# What Does This I36-Family Protein Want from a Nanobody?

The target is a peptidase inhibitor family I36 protein from *Micromonospora endophytica*, possibly only one domain of it.

Target, numbered from its first residue: MTAAAGVQAAPASDFAAQAKAAGLSTTDAKALQKRVDKALAETGGTQIAANKIDLKGATLTLVVPGEKHVRNLSRSGTAQLPLYYCNLYYFCAYTNPGQTGDMLALYFCNRIYNLPSYFSTGGSWVNNQTKGTQARLYYVAGGSVLTRPALSSEGNWNWVPYSSIRACT

Starting binder, a nanobody numbered the same way: QVQLQESGGGLVQAGGSLRLSCAASGSSDSIGRGGWYRQAPGKQREFVAISYEDKTYYAGSVKGRFTISRDNAKNTVYLQMNSLEPEDTAVYYCNVKQGFDYYWGQGTQVTVSA

A model of the two together, with the target as the first chain:
């Protein structure tokens, strides 16, 4: 059996080359990598693209400097993207209003994922899961609340009270 | 394991000021997200203030009166509480995120008399 199904975390130079191929300047690529390194330290995930971290059943995708929406840097050309870049059956949390900014996308059910600390006021979310499914948001202070059931979204959401998310049970 | 020591609570008259301190020890890593929460008798613990990097966030009820700050060299988070009101009476808890985990202090009592 193959480790990581043939997908390997690329060396840092490979991600810098990927960022440049996607149009980032050297300065912007370095700034992006600094943000990724910080997010890795907080989440414990594995970098899988210049702007993407794998969290085993979730991904954190960072917006490129100067842009509002996440995009896939490991693809070239005009590949089709889902609405707000949140795949069908996922729950997606965003750092900025209107489904903009960095995106934490959850696709494993019944698993709790930490919110990175920089998710703050002025965030948003999309519940693109199976109709009727509610995500659970856990408070730092204890307890939790359910979102509105899928299909639903919030264009302006305050993440500050929350520590973590479970997409479904 | 991170250990948190709060200090600075006490009894104060309305309109007065207190400064709370929370010192973190037991880890070589610096504090990430640090904050203060409070719990009045019979109520749920509620958010007061959070500091993360150069950003601060406040509950609406304390904005303009309370100031959170930090000294990373000392691994310490502070809450300056001005213009205290009887409604601010609560046990105040320090909360710190380090790595993947949140840690809580034991709490310090703040009592504001009319």
């Amino acid at each position: 059996m193959t480790a990581a199904a043939g997908v390997q975390a690329a060396p840092a130079s490979d991600f810098a080359a990927q960022a440049k191929a996607a149009g980032l300047s050297t300065t912007d690529a370095k700034a992006l990598q600094k943000r990724v390194d910080k997010a890795l330290a907080e989440t414990g995930g594995t970098q899988i693209a210049a702007n993407k971290i794998d969290l085993k059943g979730a991904t954190l995708t960072l917006v490129v400097p100067g842009e509002k929406h996440v995009r896939n840097l490991s693809r070239s050309g005009t590949a089709q993207l889902p609405l707000y870049y949140c795949n069908l059956y996922y729950f997606c949390a965003y750092t900025n209003p209107g489904q903009t900014g960095d995106m934490l996308a959850l696709y494993f059910c019944n698993r709790i994922y930490n919110l990175p600390s920089y998710f703050s006021t002025g965030g948003s979310w999309v519940n693109n899961q199976t109709k009727g499914t509610q995500a659970r948001l856990y408070y730092v202070a204890g307890g939790s609340v359910l979102t509105r059931p899928a299909l639903s979204s919030e264009g302006n959401w305050n993440w500050v009270p929350y520590s973590s998310i479970r997409a479904c049970t | 394991q991170v250990q948190l020591q709060e200090s600075g609570g006490g009894l104060v008259q309305a309109g007065g000021s207190l400064r709370l301190s929370c010192a973190a020890s037991g880890s070589s890593d610096s504090i990430g997200r640090g904050g203060w929460y409070r719990q009045a008798p019979g109520k749920q613990r509620e958010f007061v203030a959070i500091s993360y990097e150069d950003k601060t966030y406040y509950a609406g009820s304390v904005k303009g009166r309370f100031t959170i700050s930090r000294d990373n060299a000392k691994n310490t988070v502070y809450l300056q509480m001005n213009s205290l009101e009887p409604e601010d009476t609560a046990v105040y808890y320090c909360n710190v995120k380090q790595g993947f985990d949140y840690y809580w202090g034991q709490g310090t009592q703040v009592t504001v008399s009319a």

Every structure here is modelled, and every effect on binding is read from a computed interface score, not from an experiment.

## 1. G99Y

Is the G99Y mutant, altered in CDR3, predicted to bind the target more strongly? No, it appears to bind more weakly, by a plain margin. In the parent, Gly99 makes only slight contact with the target's Glu42. Tyrosine puts a large aromatic side chain there, and the model no longer finds a placement it can trust. Perhaps there is little room for the bulk. The starting design remains the parent.

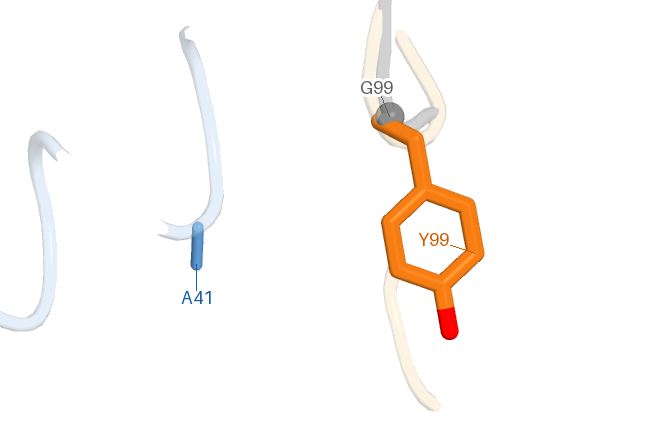
Close-up of G99Y near the target's Ala41, with the old side chain in gray, the new one in orange and the target in blue. Dashes in these pictures mark polar contacts in a single prediction; the text counts only contacts that most of the models share.

## 2. K97Y

Would K97Y, also in CDR3, likely compromise the hold of the binder on the target? Yes, and the predicted loss is large. The parent's Lys97 forms a salt bridge with the target's Glu42, and its side chain hydrogen-bonds to the backbone of Leu115. Tyrosine carries no positive charge to answer Glu42, which probably matters here, and the mutant's modelled pose is unreliable. The parent stands.

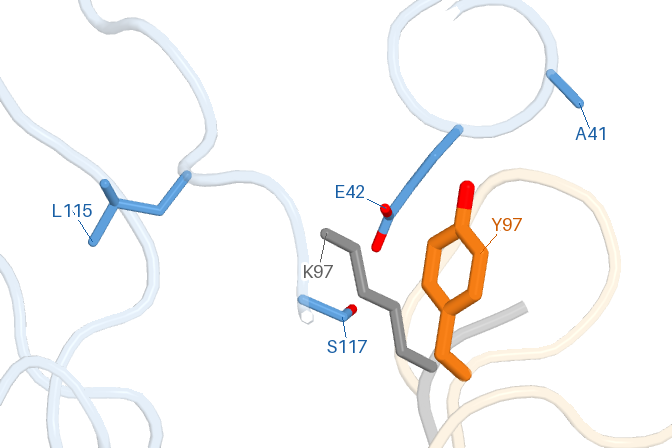
K97Y laid onto the earlier design's pose, with the target's Ala41, Glu42, Leu115 and Ser117.

## 3. E53T

What does E53T, in CDR2, do to complex formation with the target? Complex formation is predicted to be strongly disfavoured. Glu53 forms a salt bridge with the target's Lys38. Threonine is neutral and cannot replace it, a likely part of the loss, and the model gives no dependable pose for the mutant. Glu53 stays in the parent.

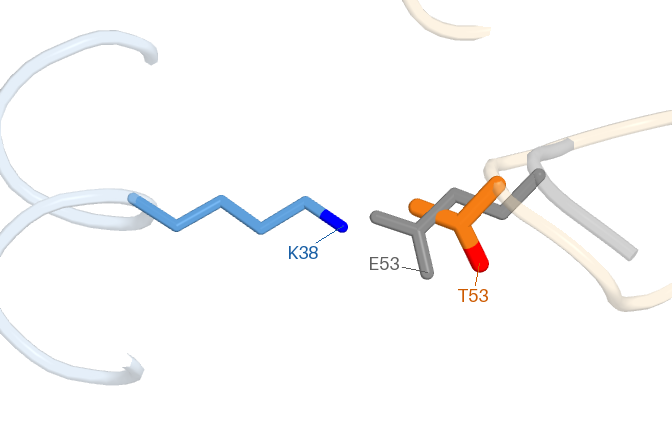
Close-up of E53T beside the target's Lys38.

## 4. F100L

Is the F100L mutant, changed in CDR3, predicted to bind the target more strongly? Yes, it appears to bind more strongly, by a plain margin. Phe100 sits against the target's Glu42, Thr43 and Gly44, while its backbone hydrogen-bonds to Asn114. Leu100 keeps that hydrogen bond and the contacts with Glu42 and Thr43, but not the one with Gly44. Leucine is smaller yet still hydrophobic, so it may suit the site; the contacts alone do not account for a gain. F100L joins the parent.

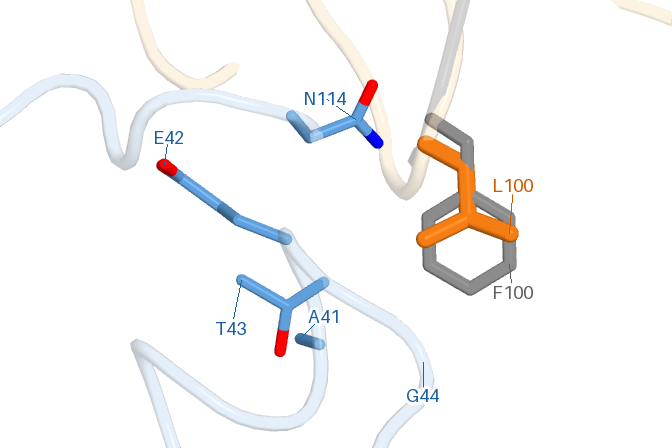
Close-up of F100L with the target's Ala41, Glu42, Thr43, Gly44 and Asn114.

## 5. R33Q

Would R33Q, in CDR1, likely compromise the binder's hold? Yes, severely, according to the prediction. Arg33 lies against the target's Ser117, and its side chain hydrogen-bonds to the backbone of Val160. Glutamine is polar too, but shorter and uncharged, and may not manage both jobs. No convincing pose emerges for the mutant. Arg33 is retained.

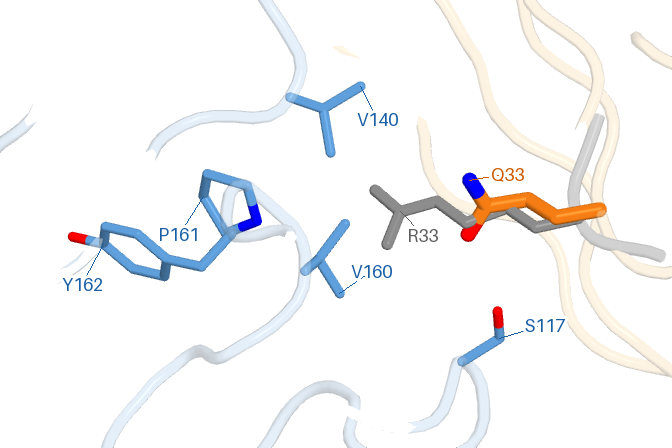
R33Q laid onto the earlier design's pose, with the target's Ser117, Val140, Val160, Pro161 and Tyr162.

## 6. Y57A

Predict the outcome of Y57A, in CDR2, on complex formation. It is predicted to leave complex formation about the same. That may surprise you: Tyr57 hydrogen-bonds to the target's Ser120 and packs against Ser120, Thr121 and Val160, whereas Ala57 only grazes those three. Elsewhere, though, the binder's Arg45 gains contact with Ala141, and Phe47 and Ile50 gain contact with Val160. These gains may offset the loss. With no improvement, the parent keeps Tyr57.

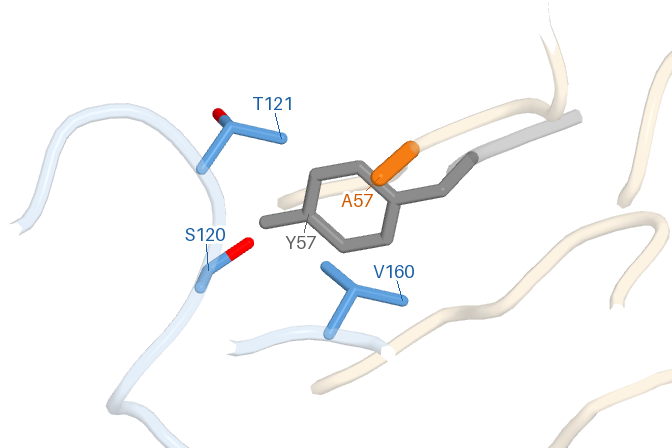
Close-up of Y57A with the target's Ser120, Thr121 and Val160.

## 7. Y52S

Is the Y52S mutant, altered in CDR2, predicted to be the stronger binder? Yes, plainly so. Tyr52 packs on the target's Ser117 and Tyr118; Ser52 instead uses its side chain to hydrogen-bond to the backbone of Ser117. A small polar residue seems to suit this spot. Other contacts shift too: the binder's Ile50 meets Val160, Glu53 meets Tyr118 and Lys97 packs on Glu42, while Tyr37 loses Val140. The benefit cannot be pinned on the new hydrogen bond alone. The parent now carries F100L and Y52S.

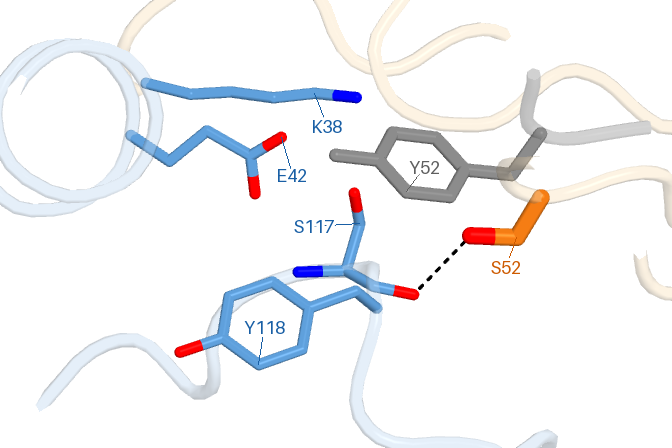
Close-up of Y52S with the target's Lys38, Glu42, Ser117 and Tyr118.

## 8. G99Y in the new parent

Would G99Y likely compromise the hold now that the parent has changed? Yes, and this time the predicted loss is large. Gly99 lies lightly against the target's Ala41 and Glu42. With tyrosine in its place, the model again fails to settle on a credible pose. Bulk remains the simplest suspect, and neither F100L nor Y52S makes the mutation acceptable. Gly99 stays.

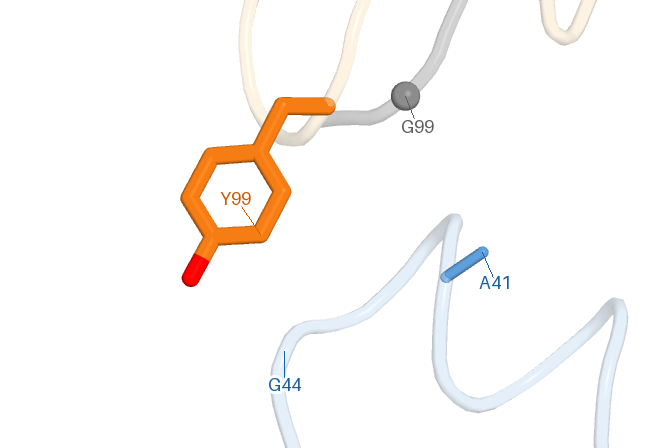
Close-up of G99Y in the newer parent, with the target's Ala41 and Gly44.

## 9. N95T

What should we expect of N95T, at the start of CDR3, for complex formation? It is predicted to be strongly disfavoured. Asn95 has only a faint contact with the target's Val140, and Thr95 has no lasting one. Meanwhile, the binder's Arg33 gains side-chain hydrogen bonds to the backbones of Ser117 and Phe119, and Lys97 gains one to the backbone of Leu115. More hydrogen bonds, yet a far poorer prediction: the contacts do not explain this result. The parent is unchanged.

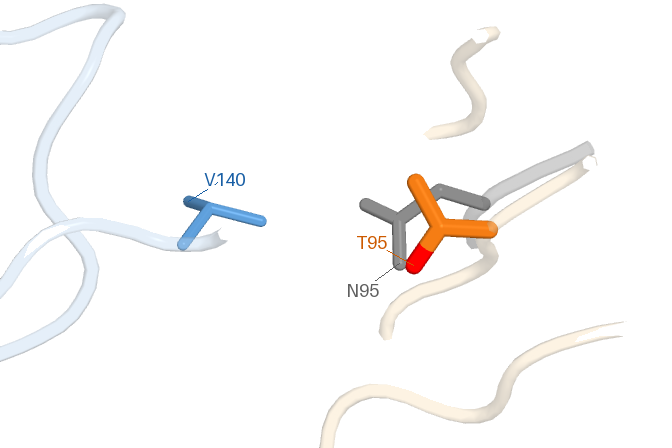
Close-up of N95T near the target's Val140.

## 10. Y102S

Is the Y102S mutant, in CDR3, predicted to bind more strongly? No, it appears to bind far more weakly. Tyr102 packs against the target's Val140 and Ser163. Serine is much smaller and has no aromatic ring, so it probably cannot cover the same surface, and the mutant's pose cannot be relied on. Tyr102 stays.

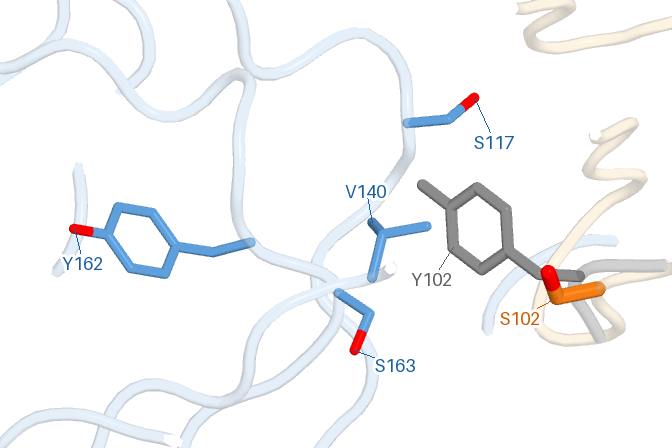
Y102S laid onto the earlier design's pose, with the target's Ser117, Val140, Tyr162 and Ser163.

## 11. G32A

Would G32A, in CDR1, likely compromise the hold? Unlikely; the hold is predicted to tighten, by a plain margin. Gly32 only skims the target's Glu42 and Ser117, whereas Ala32 packs against Glu42. The added methyl group probably helps fill the site, even though the binder's Ile50 loses its contact with Val160. The parent now carries F100L, Y52S and G32A.

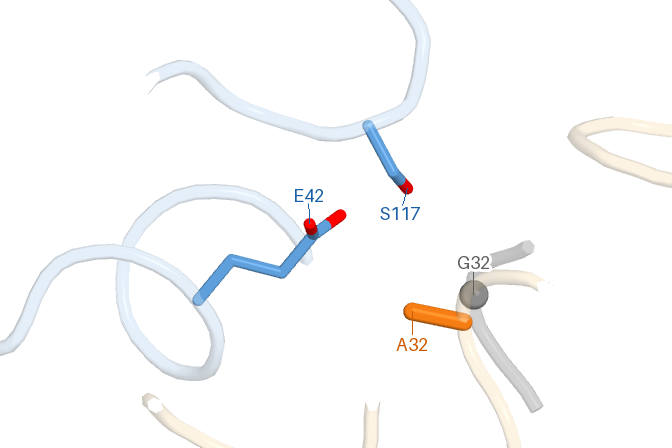
Close-up of G32A with the target's Glu42 and Ser117.

## 12. K97R

Predict what K97R does to complex formation. It is predicted to leave it about the same. Lys97 packs on the target's Glu42, forms a salt bridge with it and hydrogen-bonds to the backbone of Leu115. Arg97 keeps the packing and the salt bridge, but its side chain hydrogen-bonds to the backbone of Glu42 instead. Keeping the positive charge likely keeps the hold. Without a gain, the parent retains lysine.

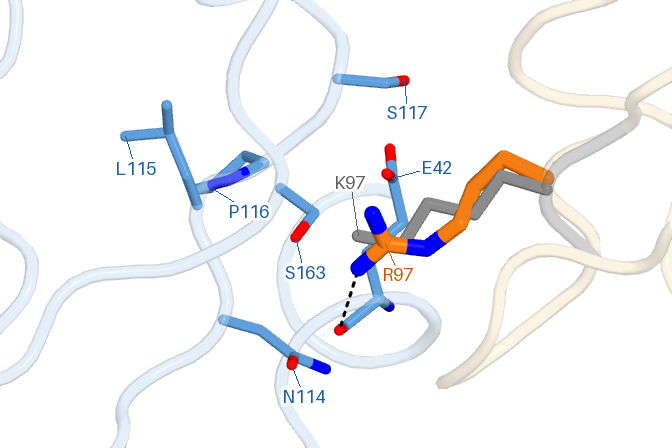
Close-up of K97R with the target's Glu42, Asn114, Leu115, Pro116, Ser117 and Ser163.

## 13. S28I

Is the S28I mutant, changed in CDR1, predicted to bind more strongly? No, it appears to bind far more weakly. Yet neither Ser28 nor Ile28 has a steady contact with the target, and the binder's Tyr37 even gains one with Val140. Nothing in the contacts explains the drop. Ser28 remains.

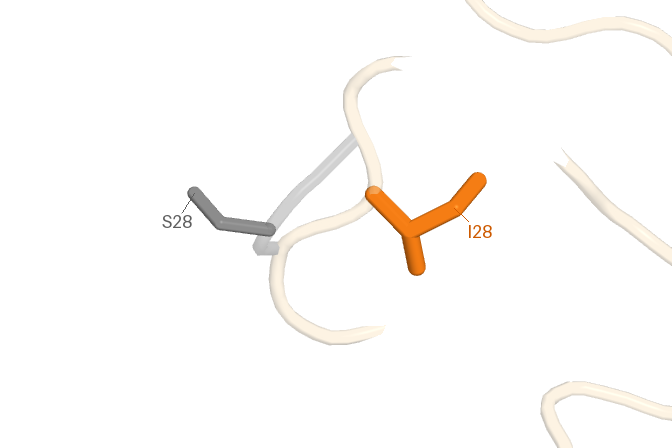
Close-up of S28I, with the old binder laid onto the new pose and no target residue close enough to be drawn.

## 14. K97V

Would K97V likely compromise the hold? Yes, by a large predicted margin. Valine gives up the charge that lets Lys97 form its salt bridge with the target's Glu42, and it cannot make the side-chain hydrogen bond to the backbone of Leu115. The model has no secure pose to offer. Set this beside K97R: at this position, positive charge appears to matter. Lys97 stays.

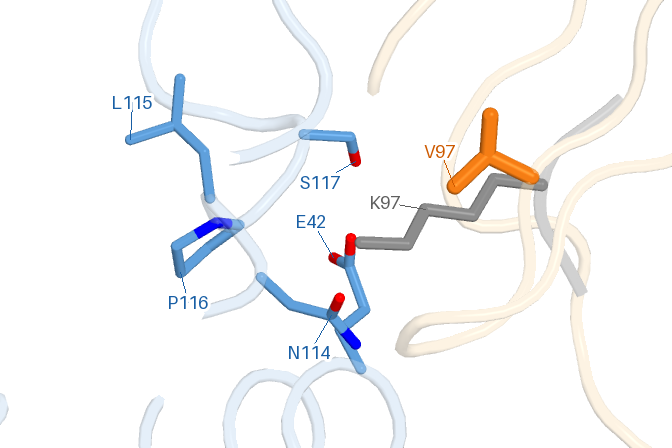
K97V laid onto the earlier design's pose, with the target's Glu42, Asn114, Leu115, Pro116 and Ser117.

## 15. E53G

What does E53G do to complex formation in the current parent? It is predicted to make little difference. Here Glu53 packs on the target's Tyr118, with no salt bridge to Lys38 as in the starting design; Gly53 makes no steady contact at all. The side chain may therefore contribute less than it did when E53T was tried, though threonine and glycine were never compared in the same parent. Glu53 is kept.

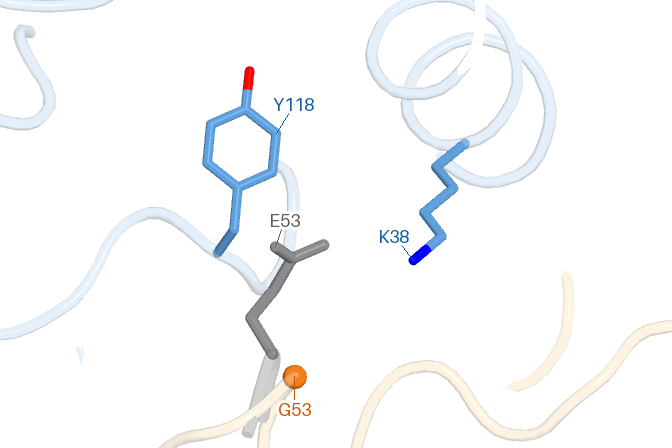
Close-up of E53G with the target's Lys38 and Tyr118.

## 16. Y57G

Is the Y57G mutant predicted to bind more strongly? No, it appears to bind more weakly, by a plain margin. Tyr57's hydrogen bond to the target's Ser120 disappears, as does its packing on Ser120, Thr121 and Val160. The binder gains a backbone hydrogen bond from Ala32 to Ser117 and contacts from Phe47 and Ile50 to Val160, but Tyr37 loses Ala141. Glycine has no side chain to replace the lost surface, and the gains apparently do not compensate. Tyr57 stays.

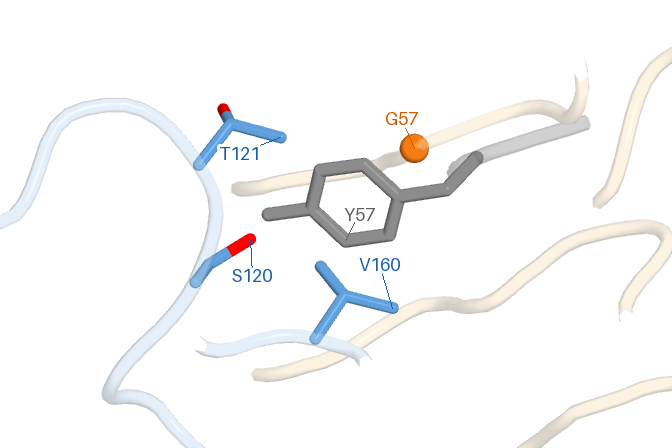
Close-up of Y57G with the target's Ser120, Thr121 and Val160.

## 17. G99W

Would G99W likely compromise the hold? Yes, by a large predicted margin. Gly99 still touches the target's Ala41 and Glu42 only lightly, and tryptophan, like tyrosine, leaves the complex without a trustworthy pose. Both are large and aromatic, which fits the idea of a site with little space to spare. The parent keeps glycine.

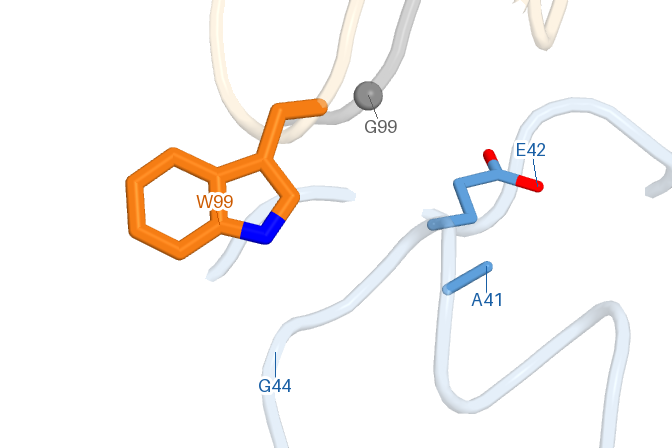
Close-up of G99W with the target's Ala41, Glu42 and Gly44.

## 18. Y102H

Predict the outcome of Y102H on complex formation. It is predicted to be strongly disfavoured. Tyr102 packs on the target's Val140 and Ser163. Histidine is aromatic too, but smaller and more polar, so a ring alone seems not to be enough. The mutant's modelled pose is not dependable. Tyr102 remains.

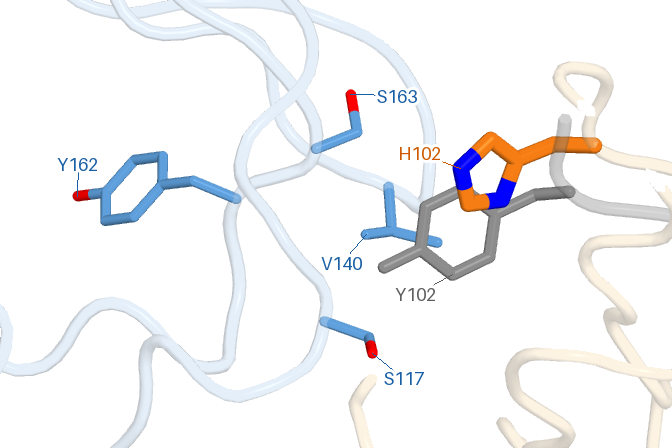
Y102H laid onto the earlier design's pose, with the target's Ser117, Val140, Tyr162 and Ser163.

## The design that remains

The best design overall is the parent carrying F100L, Y52S and G32A. It is predicted to bind far more strongly than the starting nanobody, and its modelled interface is confident.

Final binder: QVQLQESGGGLVQAGGSLRLSCAASGSSDSIARGGWYRQAPGKQREFVAISSEDKTYYAGSVKGRFTISRDNAKNTVYLQMNSLEPEDTAVYYCNVKQGLDYYWGQGTQVTVSA

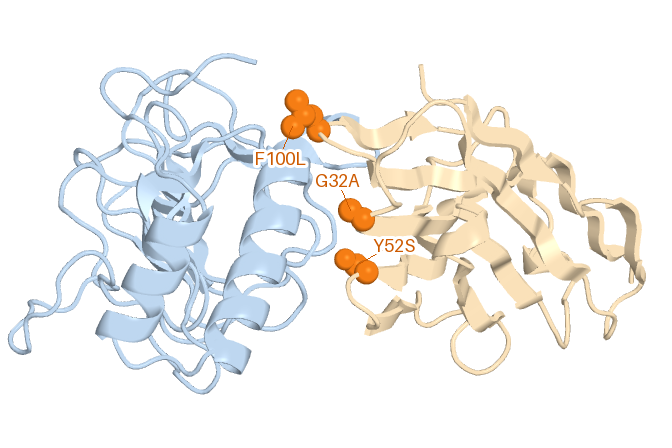
The whole final complex, with the target in pale blue, the binder in pale orange and the side chains that differ from the start as orange spheres.

## What this target wants from a binder

What do the predictions favor? First, a positive charge at position 97, facing the target's Glu42: lysine and arginine score alike, while tyrosine and valine fare far worse. Next, arginine at 33, reaching Ser117 and the backbone of Val160, and tyrosine at 102, against Val140 and Ser163. Glutamine at 33 and serine or histidine at 102 are all predicted to be costly.

Around those anchors, modest side chains do well: leucine at 100, serine at 52 and alanine at 32. Each improved the prediction as a single mutation, though other contacts moved with the last two.

Some positions call for caution. Tyrosine at 57 makes useful contacts, yet alanine matched it in an earlier parent and glycine fell short in a later one. Glutamate at 53 looked important at first but replaceable later, so its value may depend on its surroundings.

What should be avoided? Large aromatic residues at 99, where both tyrosine and tryptophan fail. N95T and S28I also score far worse for reasons the contacts do not reveal, a reminder that a quiet position is not always free to change.